The starting design was a 121-residue nanobody, modelled with all three CDRs and part of its framework against a nitroreductase family deazaflavin-dependent oxidoreductase from the Terrabacteria group.

Target sequence: MAQIPDDLAAANRKLIGEFRAAGRSLPGRPLLLLTTTGARTGTARTTPMMYVRLDDRLLVIASAAGSPRHPDWYHNLVANPDVTVEVDGEEYRATARPADDRDALFARIEERYPFFTDHQAGVDRRIPVVELIRA

Starting nanobody: QVQLVESGGGLVQAGGSLRLSCAASGFTLSSGITHWYRQAPGKEREWVAAIYTSGSDTHYADSVKGRFTISRDNAKNTVYLQMNSLKPEDTAVYYCNVLKIGPSGELVEYWGQGTQVTVSS

Structure prediction before any mutation:
Amino acid sequence: MAQIPDDLAAANRKLIGEFRAAGRSLPGRPLLLLTTTGARTGTARTTPMMYVRLDDRLLVIASAAGSPRHPDWYHNLVANPDVTVEVDGEEYRATARPADDRDALFARIEERYPFFTDHQAGVDRRIPVVELIRA
Amino acid sequence: QVQLVESGGGLVQAGGSLRLSCAASGFTLSSGITHWYRQAPGKEREWVAAIYTSGSDTHYADSVKGRFTISRDNAKNTVYLQMNSLKPEDTAVYYCNVLKIGPSGELVEYWGQGTQVTVSS
């Protein structure tokens, strides 16, 4: 009763469907879909996520709300950096690359979204910033 | 328990004003992005406004720019939609929506139950 995990999963599937039905853009939402290849299974995995654009770079943040482990989509793109991005009305192939200048990017991201500071403070891992580079 | 409760709807004449409230419990609104949506009878739900976590980063649909203002009071854990210069076309059920990053790294959405706004000519 107090916990309904299936409601969250169902809401997430609905968001993916809504995004695609709207032509891969939902006004007022910094949302993209990232499709990775499952590191263990080899099957496609599509994840809706918030993005940040800085200096024409398209960035996603592997904070997992301050969870102690990297999210699965991060492990997947490390194993296979060829991904598909759905954003701003487009669908395209991209290379996902953990950013070498992560600290500088993260500081700018925290200025815009202060909750990332809380996520980083709550974990020992350094939260990655991943650049999505159109292939 | 996560809950979003909208209030402040009602009947108003064209040209009038209403302020909608979206009060959250079970989480802090500043940890996510709050949206207002509306749905008129027989139409699809449409986005109206968004307020990002900084509180100063606000966005509006073209149909409401200059007339509607979204704001947040962190102390009351409440987001507002100030609606001025209301038109009959603004008649709809207005929904509060919050978008957050989930613990598995996916986005998670919460919706309120809605509040009716009726603008008579």

Both the structures and each change's effect on binding were computed, not measured. Numbering runs sequentially along each chain and follows no antibody scheme.

The nanobody surrounded the target's Arg29: His35 and Leu99 lay against it, Tyr37 and Asn97 hydrogen-bonded to it, and Glu109 formed a salt bridge with it. In CDR2, Tyr52 rested on the target's Pro30 and Tyr113. In CDR3, Leu107 settled among hydrophobic target residues and made a main-chain hydrogen bond with one of them, Pro48. Each candidate was made from, and compared with, the best design so far, called the template.

## Candidate 1: Tyr52 and Gly105

Tyr52 to Phe was paired with Gly105 to Ser. Besides its ring contacts, the tyrosine hydrogen-bonded to the backbone of the target's Gly28, while the CDR3 glycine grazed the target's Thr47, Ala64, Pro71 and Trp73. Predicted affinity decreased sharply, and the complex could not be modelled with confidence. Losing the hydroxyl or crowding the glycine's position could each have been responsible.

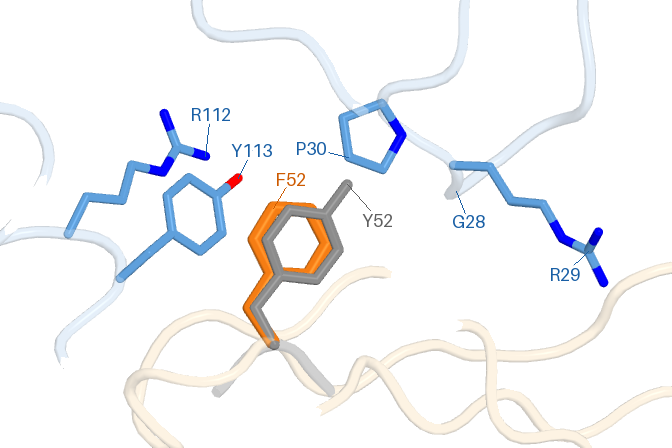
Tyr52 to Phe, overlaid on the template's pose near the target's Gly28, Pro30 and Tyr113, with the old side chain gray, the new one orange and target residues blue. Each close-up shows one of several predicted models, with close polar atoms joined by dashes; a bond that most other predictions lack is treated as absent in the text.

## Candidate 2: Ser31 and Ile101

Ser31 to Asn changed a CDR1 residue that brushed the target's Phe115, and Ile101 to Leu a CDR3 residue seated against the target's Ala65 and Phe116. The pair decreased predicted affinity and gave no reliable placement. Leucine's different branching may have fitted poorly, but neither substitution was tested alone.

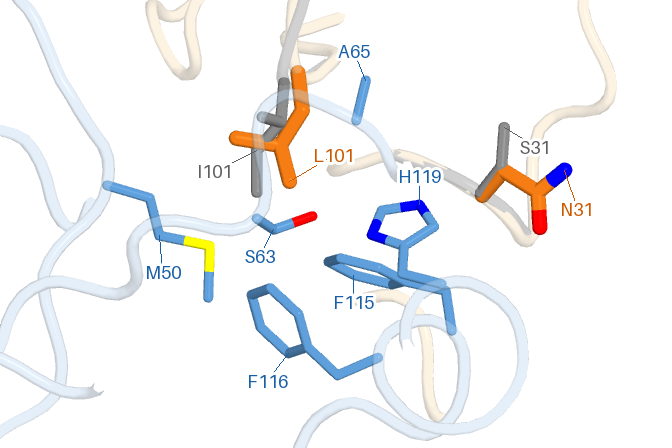
Ile101 to Leu and Ser31 to Asn, with the target's Ala65, Phe115 and Phe116.

## Candidate 3: Glu109

Glu109 to Asp shortened the CDR3 acid that paired with the target's Arg29 but also lay near the target's like-charged Glu18. Predicted affinity increased greatly, and this became the template. Aspartate kept both the salt bridge and the unfavorable neighbor. Elsewhere, Ile101 gained contact with the target's Met50, while Asp57 lost a salt bridge to the target's Arg112, and Tyr37 and Leu107 lost some packing. A shorter tether may have seated the loop better, though the contacts did not explain so large a gain.

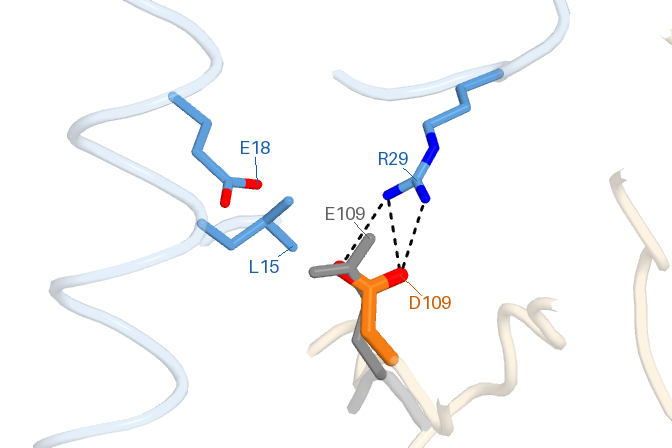
Glu109 to Asp beside the target's Leu15, Glu18 and Arg29.

## Candidate 4: Thr53 and Gly55

Thr53 to Gly and Gly55 to Pro both fell in CDR2. The threonine hydrogen-bonded to the backbone of the target's Arg112 and leaned on its Phe115, whereas Gly55 had no lasting contact. An increase in predicted affinity followed, and both were carried forward. Gly53 only skimmed the target, Pro55 found no steady partner, and Ile101 lost a contact with the target's Phe115. The benefit may therefore have come from loop shape, since glycine permits unusual backbone angles and proline restricts motion.

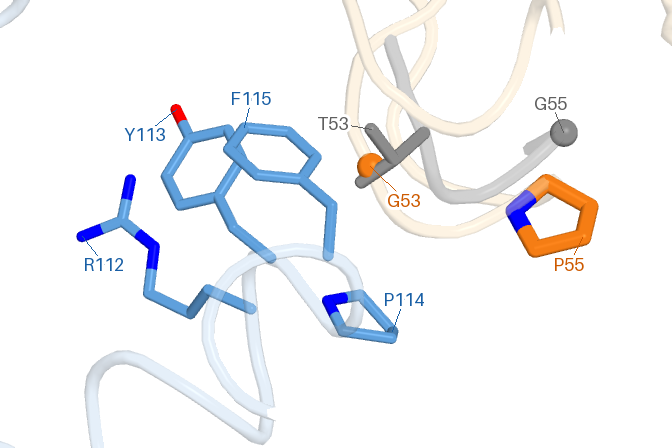
Thr53 to Gly and Gly55 to Pro, with the target's Arg112 through Phe115.

## Candidate 5: Ser31

Ser31 to Arg put a long, positive side chain where serine had lightly touched the target's Phe115. Predicted affinity was essentially unchanged, so the template stayed. The arginine lay against that ring and formed a salt bridge with the target's Asp118, while the nanobody's Tyr52 and Gln113 lost contacts. Those losses, or the cost of ordering and desolvating an arginine, may have cancelled any gain.

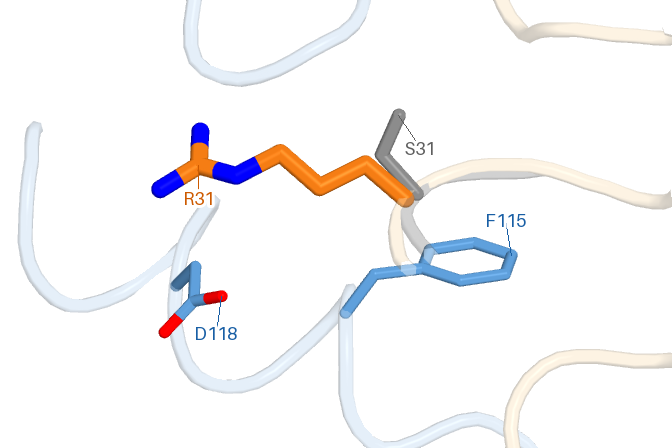
Ser31 to Arg with the target's Phe115 and Asp118.

## Candidate 6: Glu106

Glu106 to Met removed the charge from a CDR3 residue resting on the target's Asn12. This left predicted affinity about level and was not kept. Methionine reached the target's Thr47 and Pro48 as well as Asn12, and Pro103 met the target's Ile4, but the framework's Gln113 let go of the target's Met1. The charge at this position appeared dispensable.

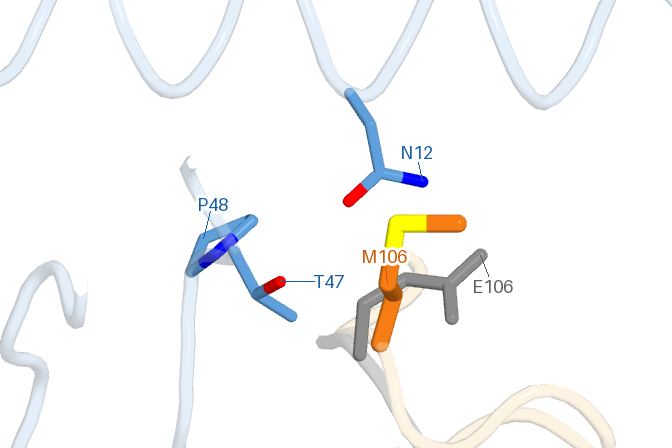
Glu106 to Met near the target's Asn12, Thr47 and Pro48.

## Candidate 7: Gly102 and Leu107

Gly102 to Asp came with Leu107 to Lys. The glycine passed close to the target's Ala64 and Ala65, and the leucine nestled among the target's Leu31, Pro48, Met49 and Met50. There was a large decrease in predicted affinity, and no trustworthy model of the complex. Burying a charged lysine in that hydrophobic patch was a plausible cause, although aspartate could also have strained CDR3.

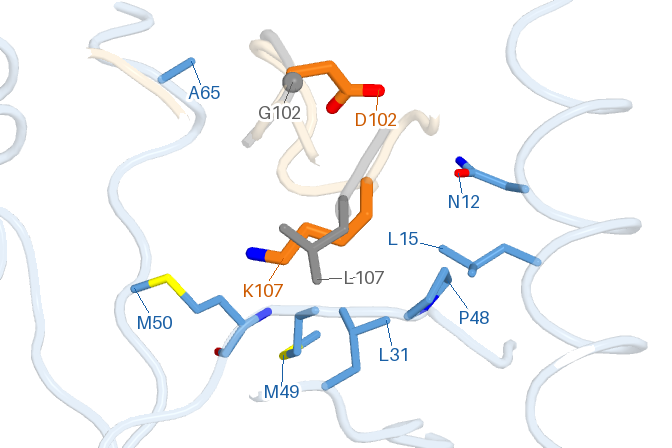
Leu107 to Lys and Gly102 to Asp, with the target's Leu31, Pro48, Met49, Met50 and Ala65.

## Candidate 8: Ile33

Ile33 to Leu moved the branch point of a CDR1 side chain lying on the target's Pro30. Predicted affinity held about steady, and the template kept isoleucine. Leucine retained that contact and added the target's Met50, Tyr113 and Phe115, while the nanobody's Tyr52 and Gln113 gave up contacts. Packing seemed to have been redistributed without net benefit.

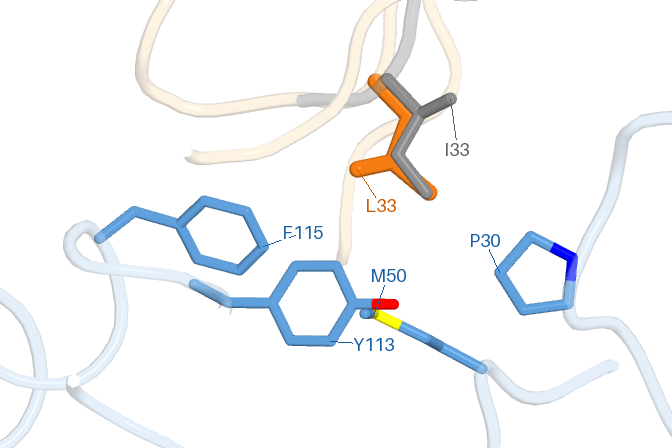
Ile33 to Leu among the target's Pro30, Met50, Tyr113 and Phe115.

## Candidate 9: Ile33 and Ser104

Ile33 to Leu was tried again over the target's Pro30, now with Ser104 to Gly in CDR3, where serine grazed the target's Ala64, Pro71 and Trp73. No appreciable change in predicted affinity resulted, and neither was adopted. Leucine repeated its wider contacts and glycine kept the serine's light ones, though Gly105 lost a backbone hydrogen bond to the target's Trp73. Judging by the previous candidate, the serine side chain contributed little.

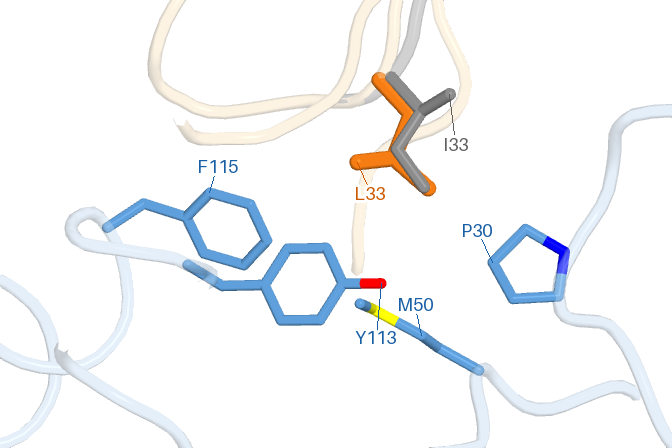
Ile33 to Leu in the paired candidate, with the target's Pro30, Met50, Tyr113 and Phe115.

## Candidate 10: Ser54

Ser54 to Thr added a methyl group to a CDR2 residue that only just reached the target's Arg112. Predicted affinity increased, making this the new template. Threonine sat against both Arg112 and Pro114 of the target, and the only loss was a hydrogen bond from the framework's Gln113. The methyl probably supplied a little nonpolar surface suited to the proline ring and the arginine's aliphatic stem.

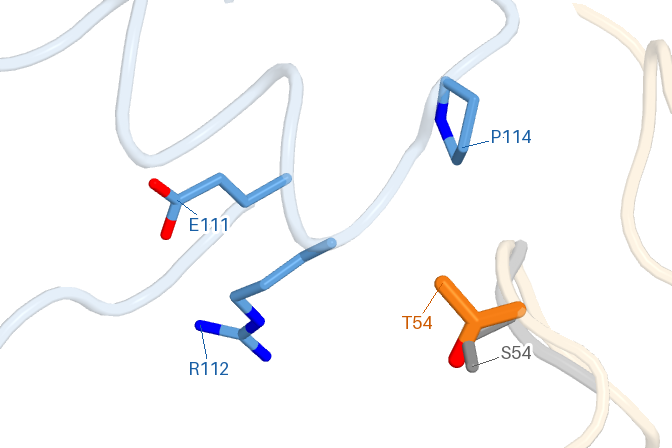
Ser54 to Thr beside the target's Glu111, Arg112 and Pro114.

## Candidate 11: Tyr52

Tyr52 to Leu replaced the aromatic residue that lay across the target's Gly28, Pro30 and Tyr113 and hydrogen-bonded to that glycine. Predicted affinity hardly moved, and tyrosine was retained. Leucine made only glancing contacts, but His35 now met the target's Gly28 and Gln113 regained its bond to the target's Met1, perhaps in compensation. The tyrosine's hydrogen bond thus looked optional, casting some suspicion on Gly105 to Ser in the first candidate.

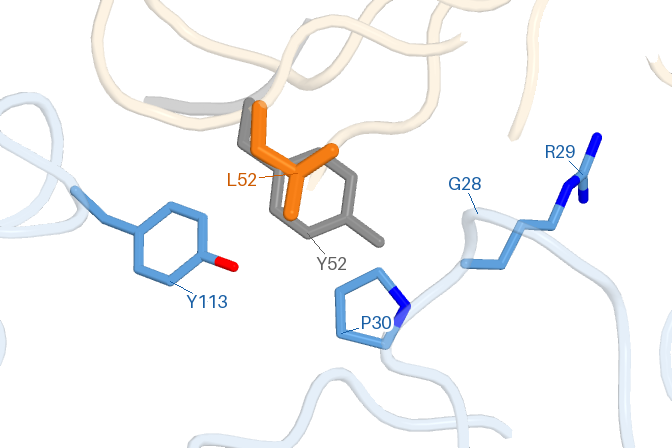
Tyr52 to Leu with the target's Gly28, Pro30 and Tyr113.

## Candidate 12: Ala50 and Thr54

Ala50 to Pro and Thr54 to Lys were combined in CDR2. The alanine brushed the target's Gly28, and the threonine rested on the target's Arg112 and Pro114. Together they decreased predicted affinity steeply. Proline kept the light contact, lysine merely grazed the target's Glu111 and Arg112, and Tyr52 lost its packing against the target's Gly28 and Pro30. Proline may have distorted the backbone leading to Tyr52, while lysine sacrificed the threonine's fit, and their shares could not be separated.

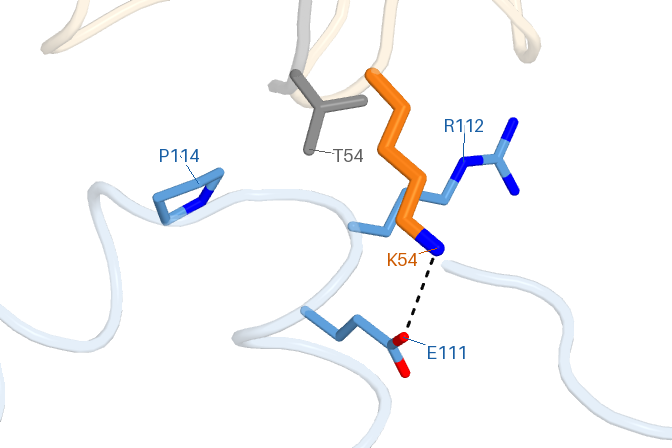
Thr54 to Lys near the target's Glu111, Arg112 and Pro114.

## Candidate 13: Ser31

Ser31 to Asp placed an acid where serine skimmed the target's Phe115. The template stood, as predicted affinity was much the same. Aspartate lay near the target's Asp118 with no evident penalty for the like charges, perhaps because solvent screened them at this edge of the interface.

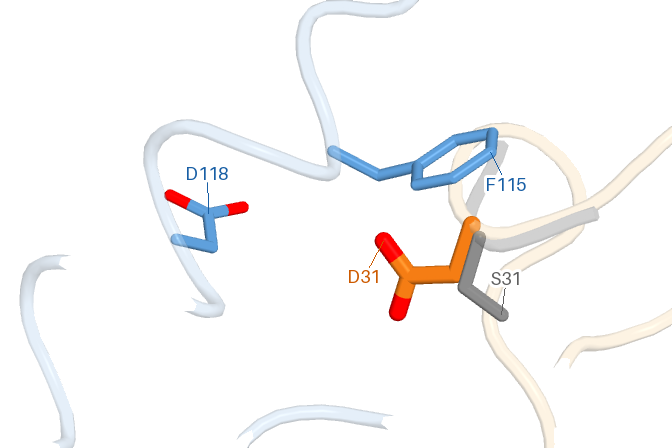
Ser31 to Asp with the target's Phe115 and Asp118.

## Candidate 14: Asp109

Asp109 to Pro removed the acid that bridged to the target's Arg29 and sat near its Glu18. Predicted affinity decreased. Proline had only a faint contact with the target's Pro5. Losing the salt bridge probably outweighed any relief from repulsion, and the constrained backbone may have added to the cost.

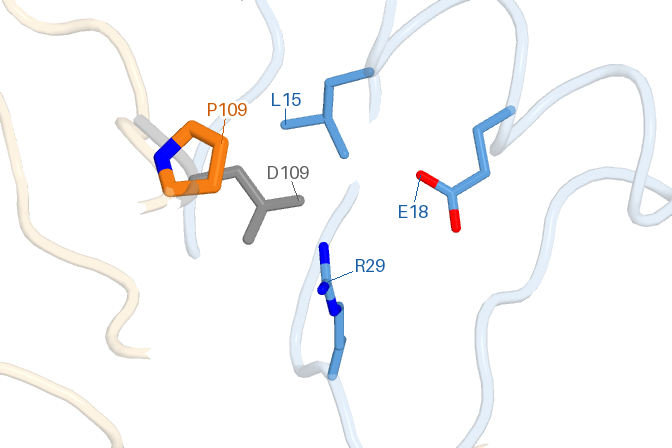
Asp109 to Pro with the target's Leu15, Glu18 and Arg29.

## Candidate 15: Ser104 and Tyr110

Ser104 to Ala accompanied Tyr110 to Ile in CDR3. The serine lightly touched the target's Ala64, Pro71 and Trp73, and the tyrosine leaned on the target's Ile4. Predicted affinity stayed roughly where it was, and neither was kept. Alanine remained marginal and isoleucine had no steady partner. Leu107 exchanged its backbone hydrogen bond to the target's Pro48 for one to the target's Asn12, while Leu99 and Glu106 lost some packing. The loop apparently tolerated modest rearrangement.

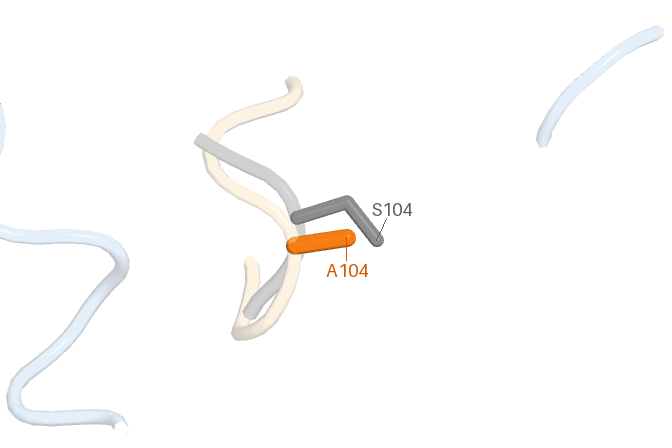
Ser104 to Ala, with no target residue close enough to be drawn.

## Candidate 16: Gly53 and Asn97

Gly53 to Arg was joined by Asn97 to Asp. The glycine skimmed the target's Arg112, Tyr113 and Pro114, and the asparagine hydrogen-bonded to the target's Arg29. The decrease in predicted affinity was large, and the nanobody's placement became uncertain. Arginine may have crowded CDR2 beside a positive target residue. Alternatively, a partly buried aspartate may have cost more to desolvate than it gained from the target's Arg29.

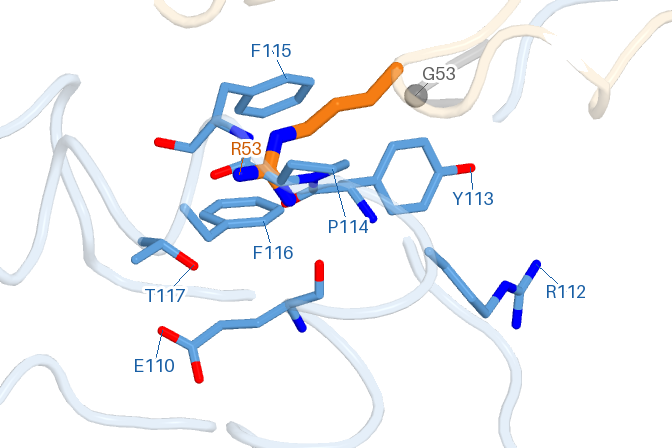
Gly53 to Arg, overlaid on the template's pose near the target's Arg112 through Phe116.

## Candidate 17: Ser31

Ser31 to Ala removed the hydroxyl from the residue bordering the target's Phe115. It made little difference to predicted affinity, and serine stayed. Alanine kept the same slight contact, suggesting, as arginine and aspartate had, that this position was permissive.

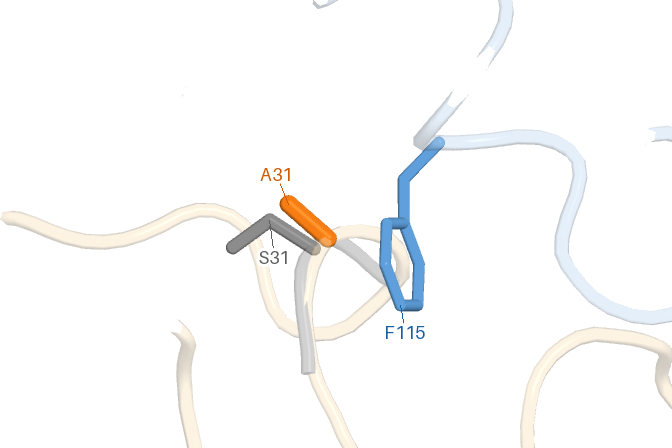
Ser31 to Ala beside the target's Phe115.

## The resulting design

The best design overall was candidate 10, which carried Thr53 to Gly, Ser54 to Thr, Gly55 to Pro and Glu109 to Asp. Its predicted affinity was greatly increased over the start, and its interface was modelled with confidence.

Final nanobody: QVQLVESGGGLVQAGGSLRLSCAASGFTLSSGITHWYRQAPGKEREWVAAIYGTPSDTHYADSVKGRFTISRDNAKNTVYLQMNSLKPEDTAVYYCNVLKIGPSGELVDYWGQGTQVTVSS

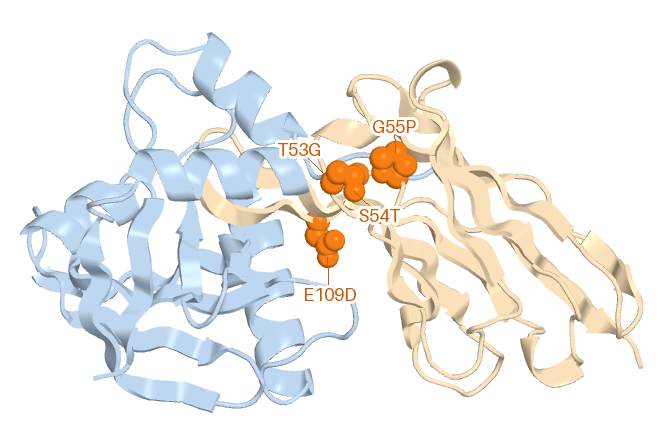
The whole final complex, with the target pale blue, the nanobody pale orange and side chains that differ from the start as orange spheres.

## What the predictions favored

The predictions favored a binder that enclosed the target's Arg29 with His35, Tyr37, Asn97, Leu99 and an acid at 109, where aspartate did far better than glutamate. Hydrophobic CDR3 residues carried much of the remaining interface, with Leu107 against the target's Leu31, Met49 and Met50, and Ile101 against its Phe116. In CDR2, the preferred sequence at 53 to 55 was glycine, threonine and proline, with the threonine meeting the target's Arg112 and Pro114. Binder positions 33 and 52 both accepted leucine, and 31, 104 and 106 were tolerant, but extra contacts at 31, 33 or 106 brought no clear gain in predicted affinity.

The clearest thing to avoid was replacing the binder's acid at 109 with proline. The other warnings came from paired substitutions and were less certain: a charge at 107 or 97, a side chain added to the glycines at 53, 102 or 105, proline at 50, lysine at 54, and altered branching at 101.